Engineer: The target is an ABC transporter from Coriobacteriaceae, possibly just one domain of it: MRELSIFIDESGSDDLRERYYLVAFVFHEQDIPIAEGIEKYERAVAESGLPLLPFHASPLMNGKDQFKDLGISERKRLFSLFRVMFRHLPISYKVFVFKTHRYRTLKQIADAMRREIIDFIFDNLSWFQQFDAVKIYYDGGQGSVSSALHKAIDYALAKNAVIYKPTTSSDYYLAQAADYVCTIEFTSLKYQANKQTNTDQKFFGGSTAFKKGLLKEVRKKAVPN

The starting design is a 94-residue minibinder: NELRRALREFYYDVVMRSPDARSSAERLQREARRYLDEEDQRFFRNLLDRLRVLYERSDMGDERVREEFVQTLFAIKRFLIEKIREKEEERRRR

The predicted pose of the binder on its target:
């Protein structure tokens, strides 16, 4: 029995001022173990004297929420440790990017997203069909987007595609990986538009350093277009 | 390639239950004729006829019917994509 897990995250959902709206799909074949990589990451965090906090790229970088008591050096170290773990994850990803100025309503973005997702499934249908089951992990967003996503996957795949919330340790780490790739791909759009923040530059450096370093590394896991 | 585009439009319209699904099916059949001999046209028509029967039933929540519907869509896609590849291979050799 071959099972595919899809972890979905999005950026820009409630911010109409954002130039882009992104949806990231992280793919993991359930049979391929990730526990060893996770244990190494957890051990590295503990050995660094740092708290083991659920990874969330934007709050971590900005020192918000559960990261408010950590200085920039500690936050960079946490980011780096997650980056090492992510590099070794047996996953691939696809990010869908929508330029918000092309649309007048959120419904128009949802319709375009539905089309892009169905086109992606169509282009890769033989790959999707090799799995006996597909589990989709998505913790909500806009209702119209959630409905479009569910209908597209459920109707197009018909392989017991059910939408779950993460419940296991592995589920949470793979959901964190979706957040990671979504944030990094969004950050790449900021660099292209010269809209990168001081915080972005503290973590990733200048445009060339970001592109040839972290971005190139992450994109080794991107599904070809 | 007009057949590949017609197939993509057909797939989308059928999956999403678009009111344009009938016209997309008709365009797909027109574009496919250039790629299919008589035997292949019969095979393709049989797949489309089966899809039509499953189309109405697949929206009613019967999981087995929905699975057959998607498998029939996949068979149509695989069949036509292979015919496109065969014709492209013939052109490359000439």
């Amino acid at each position: 029995m071959r099972e595919l897990s899809i972890f979905i995250d999005e950026s820009g959902s409630d911010d109409l001022r954002e130039r882009y709206y992104l949806v990231a799909f992280v793919f993991h074949e359930q049979d391929i173990p990730i526990a060893e990589g996770i244990e190494k990451y957890e051990r590295a965090v503990a050995e660094s004297g740092l708290p083991l906090l659920p990874f969330h790229a934007s709050p971590l970088m900005n020192g918000k929420d559960q990261f408010k008591d950590l200085g920039i050096s500690e936050r960079k170290r946490l980011f780096s440790l997650f980056r090492v773990m992510f590099r070794h994850l047996p996953i691939s990803y696809k990010v869908f990017v929508f330029k918000t100025h092309r649309y007048r309503t959120l419904k128009q973005i949802a319709d375009a997203m539905r089309r892009e997702i169905i086109d992606f499934i169509f282009d890769n249908l033989s790959w999707f069909q090799q799995f006996d089951a597909v589990k989709i992990y998505y913790d909500g967003g806009q209702g119209s987007v959630s409905s479009a996503l569910h209908k597209a996957i459920d109707y197009a795949l018909a392989k017991n595609a059910v939408i779950y919330k993460p419940t296991t340790s592995s589920d949470y780490y793979l959901a964190q990986a979706a957040d990671y790739v979504c944030t990094i791909e969004f950050t790449s759009l900021k660099y292209q538009a010269n809209k990168q923040t001081n915080t972005d530059q503290k973590f990733f450096g200048g445009s060339t350093a970001f592109k040839k370093g972290l971005l190139k590394e992450v994109r080794k896991k991107a599904v070809p277009n | 390639n007009e057949l590949r585009r017609a197939l993509r439009e057909f797939y989308y319209d059928v999956v999403m239950r678009s009111p344009d699904a009938r016209s997309s099916a008709e365009r797909l059949q027109r574009e496919a004729r250039r790629y299919l001999d008589e035997e292949d046209q019969r095979f393709f028509r049989n797949l489309l006829d089966r899809l039509r029967v499953l189309y109405e039933r697949s929206d009613m929540g019967d999981e087995r019917v929905r699975e057959e519907f998607v498998q029939t869509l996949f068979a149509i896609k695989r069949f036509l994509i292979e015919k496109i590849r065969e014709k492209e291979e013939e052109r490359r050799r000439r």

Analyst: Every structure and effect here is computed, not measured, and comes from how a structure prediction model rates the interface.

Engineer: What does L7V/R66N do to the binder?

Analyst: It brings a large predicted loss, with no reliable placement on the target. Originally, L7 in helix 1 rests against target F122, while R66 in helix 4 makes a salt bridge and a backbone hydrogen bond with target D154. Valine is shorter and asparagine uncharged, so either could be responsible. The starting design remains the incumbent, the best so far.

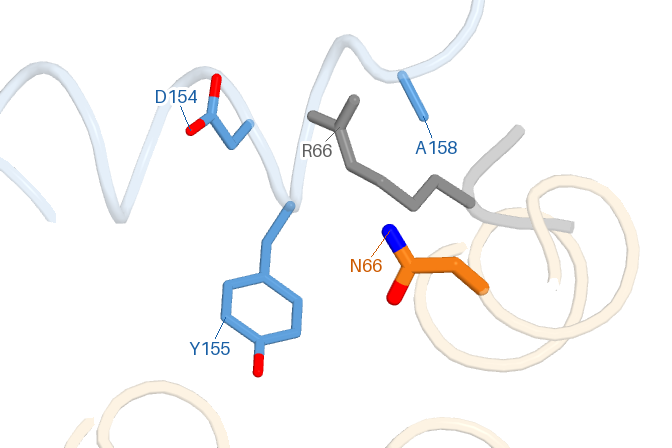
R66N near target D154, Y155 and A158, with the old side chain gray, the new one orange and target residues blue. Dashes in these pictures mark polar contacts in a single prediction; a bond that most other predictions lack is treated as absent in the text.

Engineer: How about Y11F/D59Y?

Analyst: That mutant scores below the incumbent. In helix 1, F11 keeps the tyrosine's contacts with target I118 and F122 and adds L125, while binder R17 reaches target Y155. Position 59, in helix 3, has no lasting contact either way. These contacts don't explain the loss.

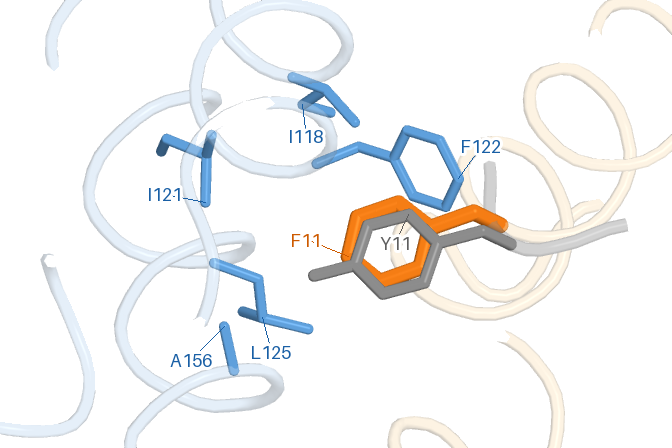
Y11F with target I118, F122 and L125.

Engineer: And R66Y/V70E, both in helix 4?

Analyst: The predicted loss is large, and the binder has no dependable docking position. R66 can no longer pair with target D154, and glutamate replaces a valine that lay against target L157 and A158. Burying a charge there could be costly, though the two effects can't be separated.

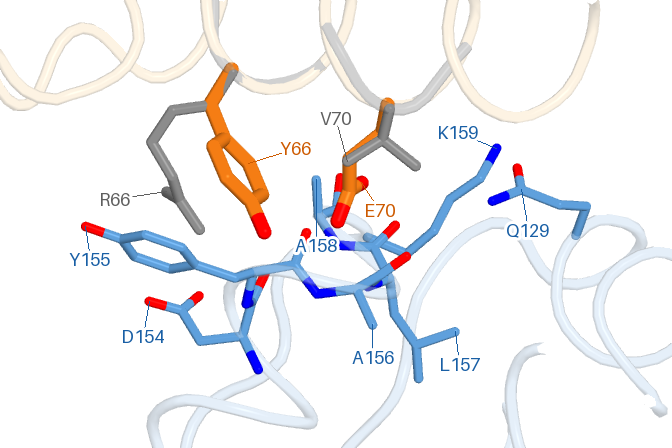
V70E and R66Y overlaid on the earlier design's pose, near target D154, L157 and A158.

Engineer: What happens with D13N/D59R?

Analyst: It scores below the incumbent. Neither position, in helices 1 and 3, holds a steady contact before or after. Yet binder V15 loses target A156, and binder V70 loses target L157. Removing two negative charges and adding a positive one may shift the binder indirectly.

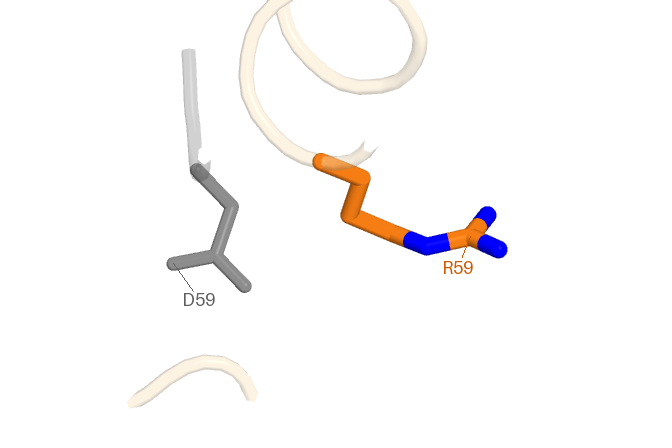
D59R, with the old binder overlaid on the new pose and no target residue close enough to draw.

Engineer: What about E67R/V70A in helix 4?

Analyst: A predicted gain makes this the incumbent. Position 67 only grazes target A158 with either charge. A70 keeps the valine's contacts with target L157 and A158 and adds A156, so a smaller side chain may let the helix sit closer.

Binder Y11 also gains target A156, and binder R17 gains target Y155 as V15 leaves it. R66 loses both bonds to target D154, suggesting they are dispensable.

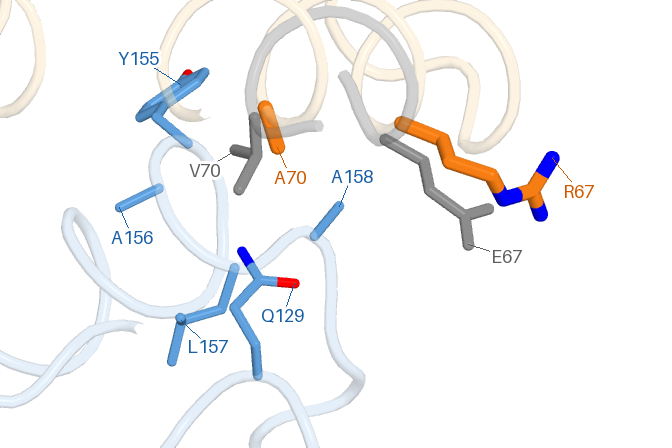
V70A and E67R beside target A156, L157 and A158.

Engineer: With those in place, how does M16V/D20A fare?

Analyst: It scores above the incumbent, and both replacements are kept. M16 in helix 1 touched target R114, I118 and K151, whereas V16 meets only R114. Position 20, in helix 2, has no regular partner in either form. Alanine may stabilize that helix, but the contacts don't account for the gain.

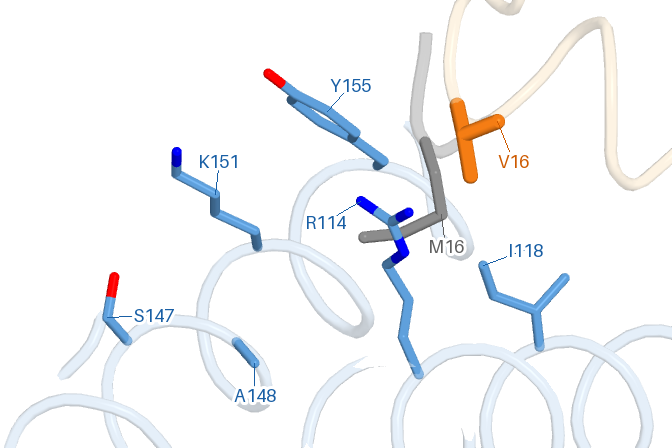
M16V near target R114, I118 and K151.

Engineer: What comes of R66Y/K77A?

Analyst: A predicted loss. Where R66 only brushed target D154 and A158, Y66 hydrogen-bonds to D154 and the Y155 backbone, and lies against Y155, as binder F69 now does too.

Further along helix 4, though, K77 lay across target F122 and L125 and hydrogen-bonded to the F122 backbone, and alanine scarcely reaches either. Binder R8 also loses a salt bridge to target D119, and binder F74 loses target S126. The new polar contacts may not repay the lost packing.

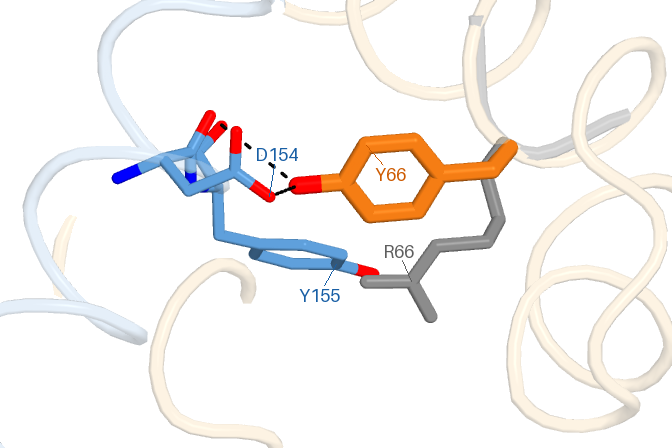
R66Y by target D154 and Y155, with the old binder overlaid on the new pose.

Engineer: And R17L/R78M?

Analyst: This falls far below the incumbent, with no trustworthy bound arrangement. Neither R17, in a loop, nor R78, in helix 4, has a persistent target contact in the incumbent, so the contacts offer no explanation. Swapping two charged side chains for greasy ones might disturb the fold or the charge balance.

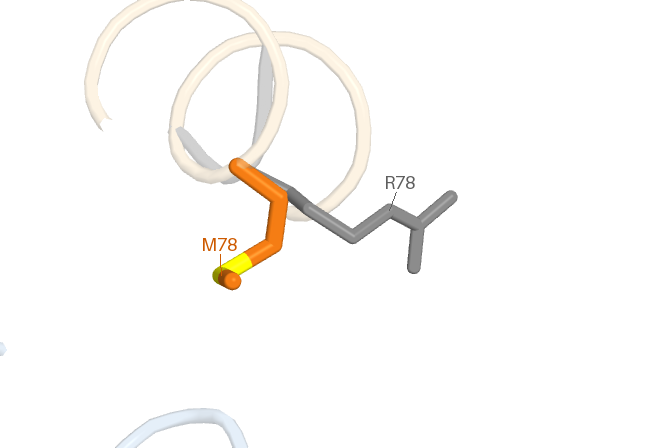
R78M overlaid on the earlier design's pose, with no target residue near enough to draw.

Engineer: What does A70M/F74N do in helix 4?

Analyst: It produces a large predicted loss. F74 spanned target L125, S126 and Q129, but N74 retains only L125. Position 70 moves from target A158 to A156, and binder R17 gains a hydrogen bond to target Y155. A small polar amide probably can't cover the surface the ring did, and methionine may add crowding.

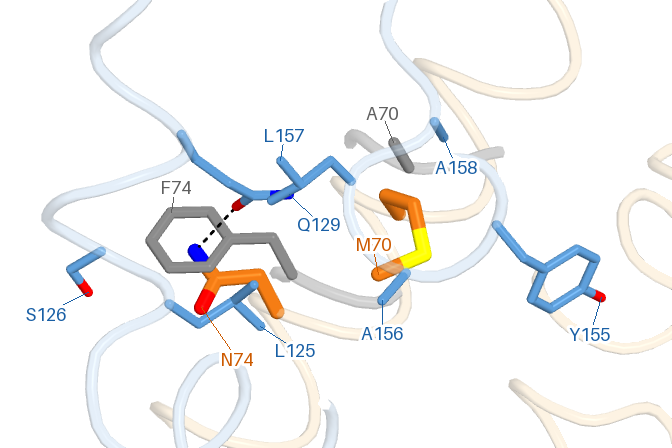
F74N and A70M with target L125, S126, Q129, A156 and A158.

Engineer: How does R66Y/R78M compare?

Analyst: It scores far below the incumbent. Y66 settles against target Y155 and A158, replacing arginine's glancing contacts, and M78 just skims target S126, where R78 had no steady partner. No firm contact disappears, so the cause is unclear.

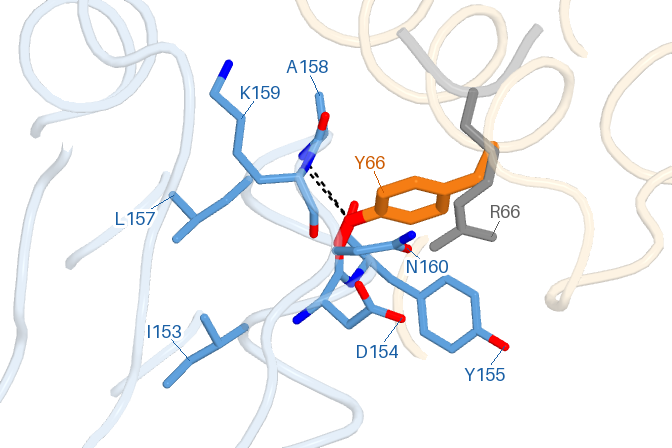
R66Y near target D154, Y155 and A158.

Engineer: What about Y11F/K77F?

Analyst: That is a predicted gain, and the mutant becomes the incumbent. F11 gives up the tyrosine's hydrogen bond to the target A156 backbone but contacts target I118, F122, L125 and A156. F77 likewise loses lysine's backbone bond while staying against target F122 and L125.

Two nonpolar rings plausibly suit this hydrophobic patch better than a hydroxyl and a charge. Y11F lost earlier alongside D59Y, however, so the credit stays with the pair.

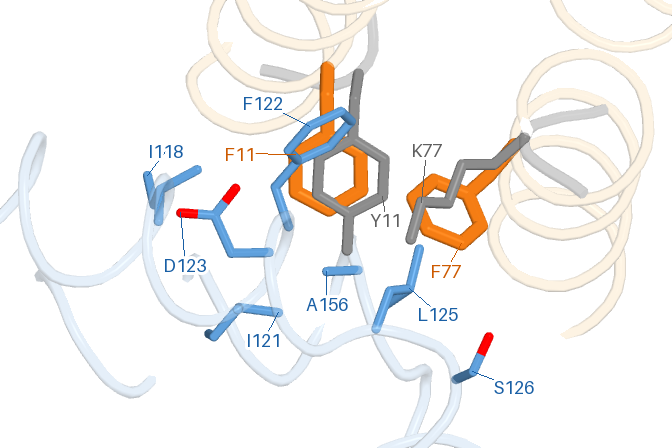
Y11F and K77F with target I118, F122, L125 and A156.

Engineer: On that background, what does A70M/F74N give?

Analyst: Again, a large predicted loss. M70 stays on target A158, as alanine did, but N74 loses target S126 and hardly meets L125 or Q129. Binder V15 gains target Y155 and binder R66 regains its salt bridge to target D154, which apparently can't compensate for the missing ring.

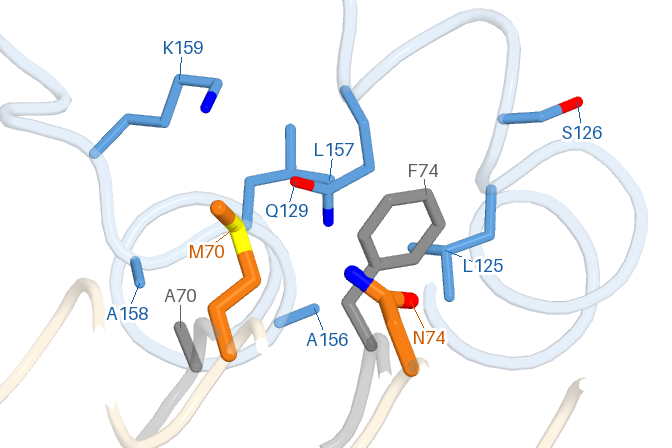
A70M and F74N beside target L125, Q129 and A158.

Engineer: And F11Y/F74N?

Analyst: The mutant lands far below the incumbent. Y11 keeps target I118 and F122 but trades L125 and A156 for A152, hydrogen-bonding to its backbone. N74 leaves target L125 and S126, bonds to Q129 and touches A158. Binder V15 gains target Y155. Both replaced residues thus abandon target L125, which may outweigh the new bonds.

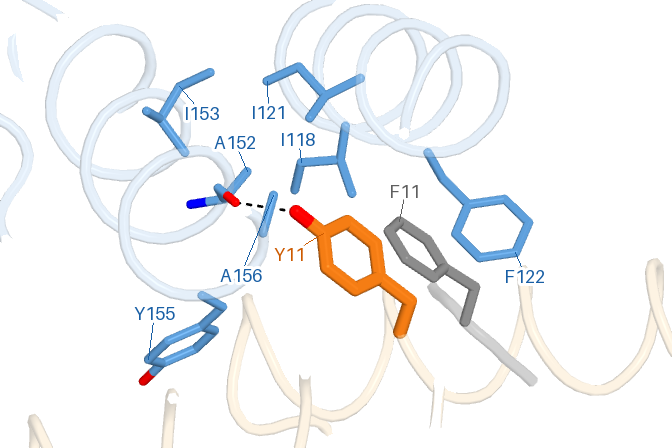
F11Y with target I118, F122, A152 and A156.

Engineer: What is the effect of F74N/R78M?

Analyst: It is a predicted loss. N74 exchanges the ring's packing for hydrogen bonds to target Q129 and the A156 backbone, and binder E63 gains one to target N160. Position 78 has no stable contact before or after. Polar bonds again seem a poor substitute for the ring, though R78M may contribute.

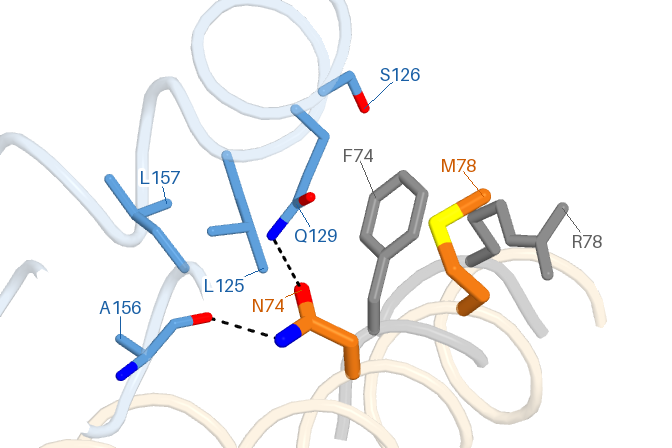
F74N and R78M near target L125, Q129 and A156.

Engineer: How about R66Y/F77A?

Analyst: It scores far below the incumbent. Y66 leans on target Y155 in place of arginine's faint contacts, while A77 loses target F122 and only grazes L125. Binder F74 shifts from target S126 toward A156 and A158, and binder V15 gains target Y155. Position 77 appears to need reach, although both alanine mutants also carry R66Y.

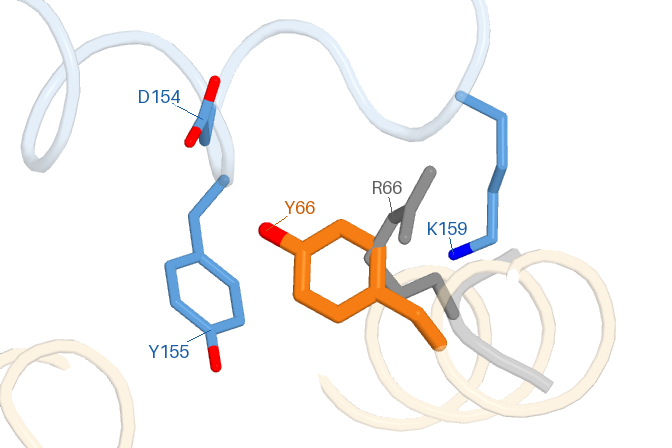
R66Y beside target D154 and Y155.

Engineer: Which design is best overall?

Analyst: The incumbent carrying Y11F/M16V/D20A/E67R/V70A/K77F. It scores far above the start, with a confidently predicted interface. Its sequence is: NELRRALREFFYDVVVRSPAARSSAERLQREARRYLDEEDQRFFRNLLDRLRVLYERSDMGDERVRREFAQTLFAIFRFLIEKIREKEEERRRR

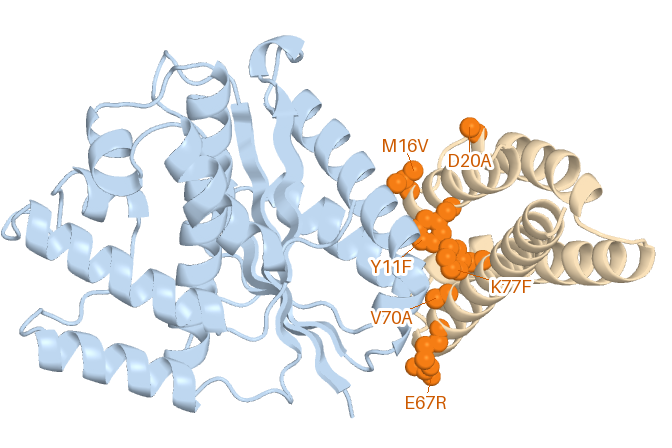
The whole final complex, with the target pale blue, the binder pale orange and side chains that differ from the start as orange spheres.

Engineer: What does this target want from a binder?

Analyst: The predictions favor nonpolar coverage of target I118, F122 and L125 by helices 1 and 4. Binder L7, F11, Y12, V15, F74 and F77 supply it, with phenylalanines at 11, 74 and 77 converging on target L125. Small side chains fit at binder 70, against target A158, and at 16, against target R114.

At the edges, binder R8 and E9 form salt bridges with target D123 and R115, while binder R17, D59 and F69 meet target Y155. Binder R67 rests against target A158.

The predictions disfavor asparagine at binder 74, alanine at 77, glutamate or methionine at 70, tyrosine at 66 and methionine at 78. Every mutant carrying one of these loses, though each was tested only in pairs. Above all, they favor preserving the hydrophobic packing over trading it for extra hydrogen bonds.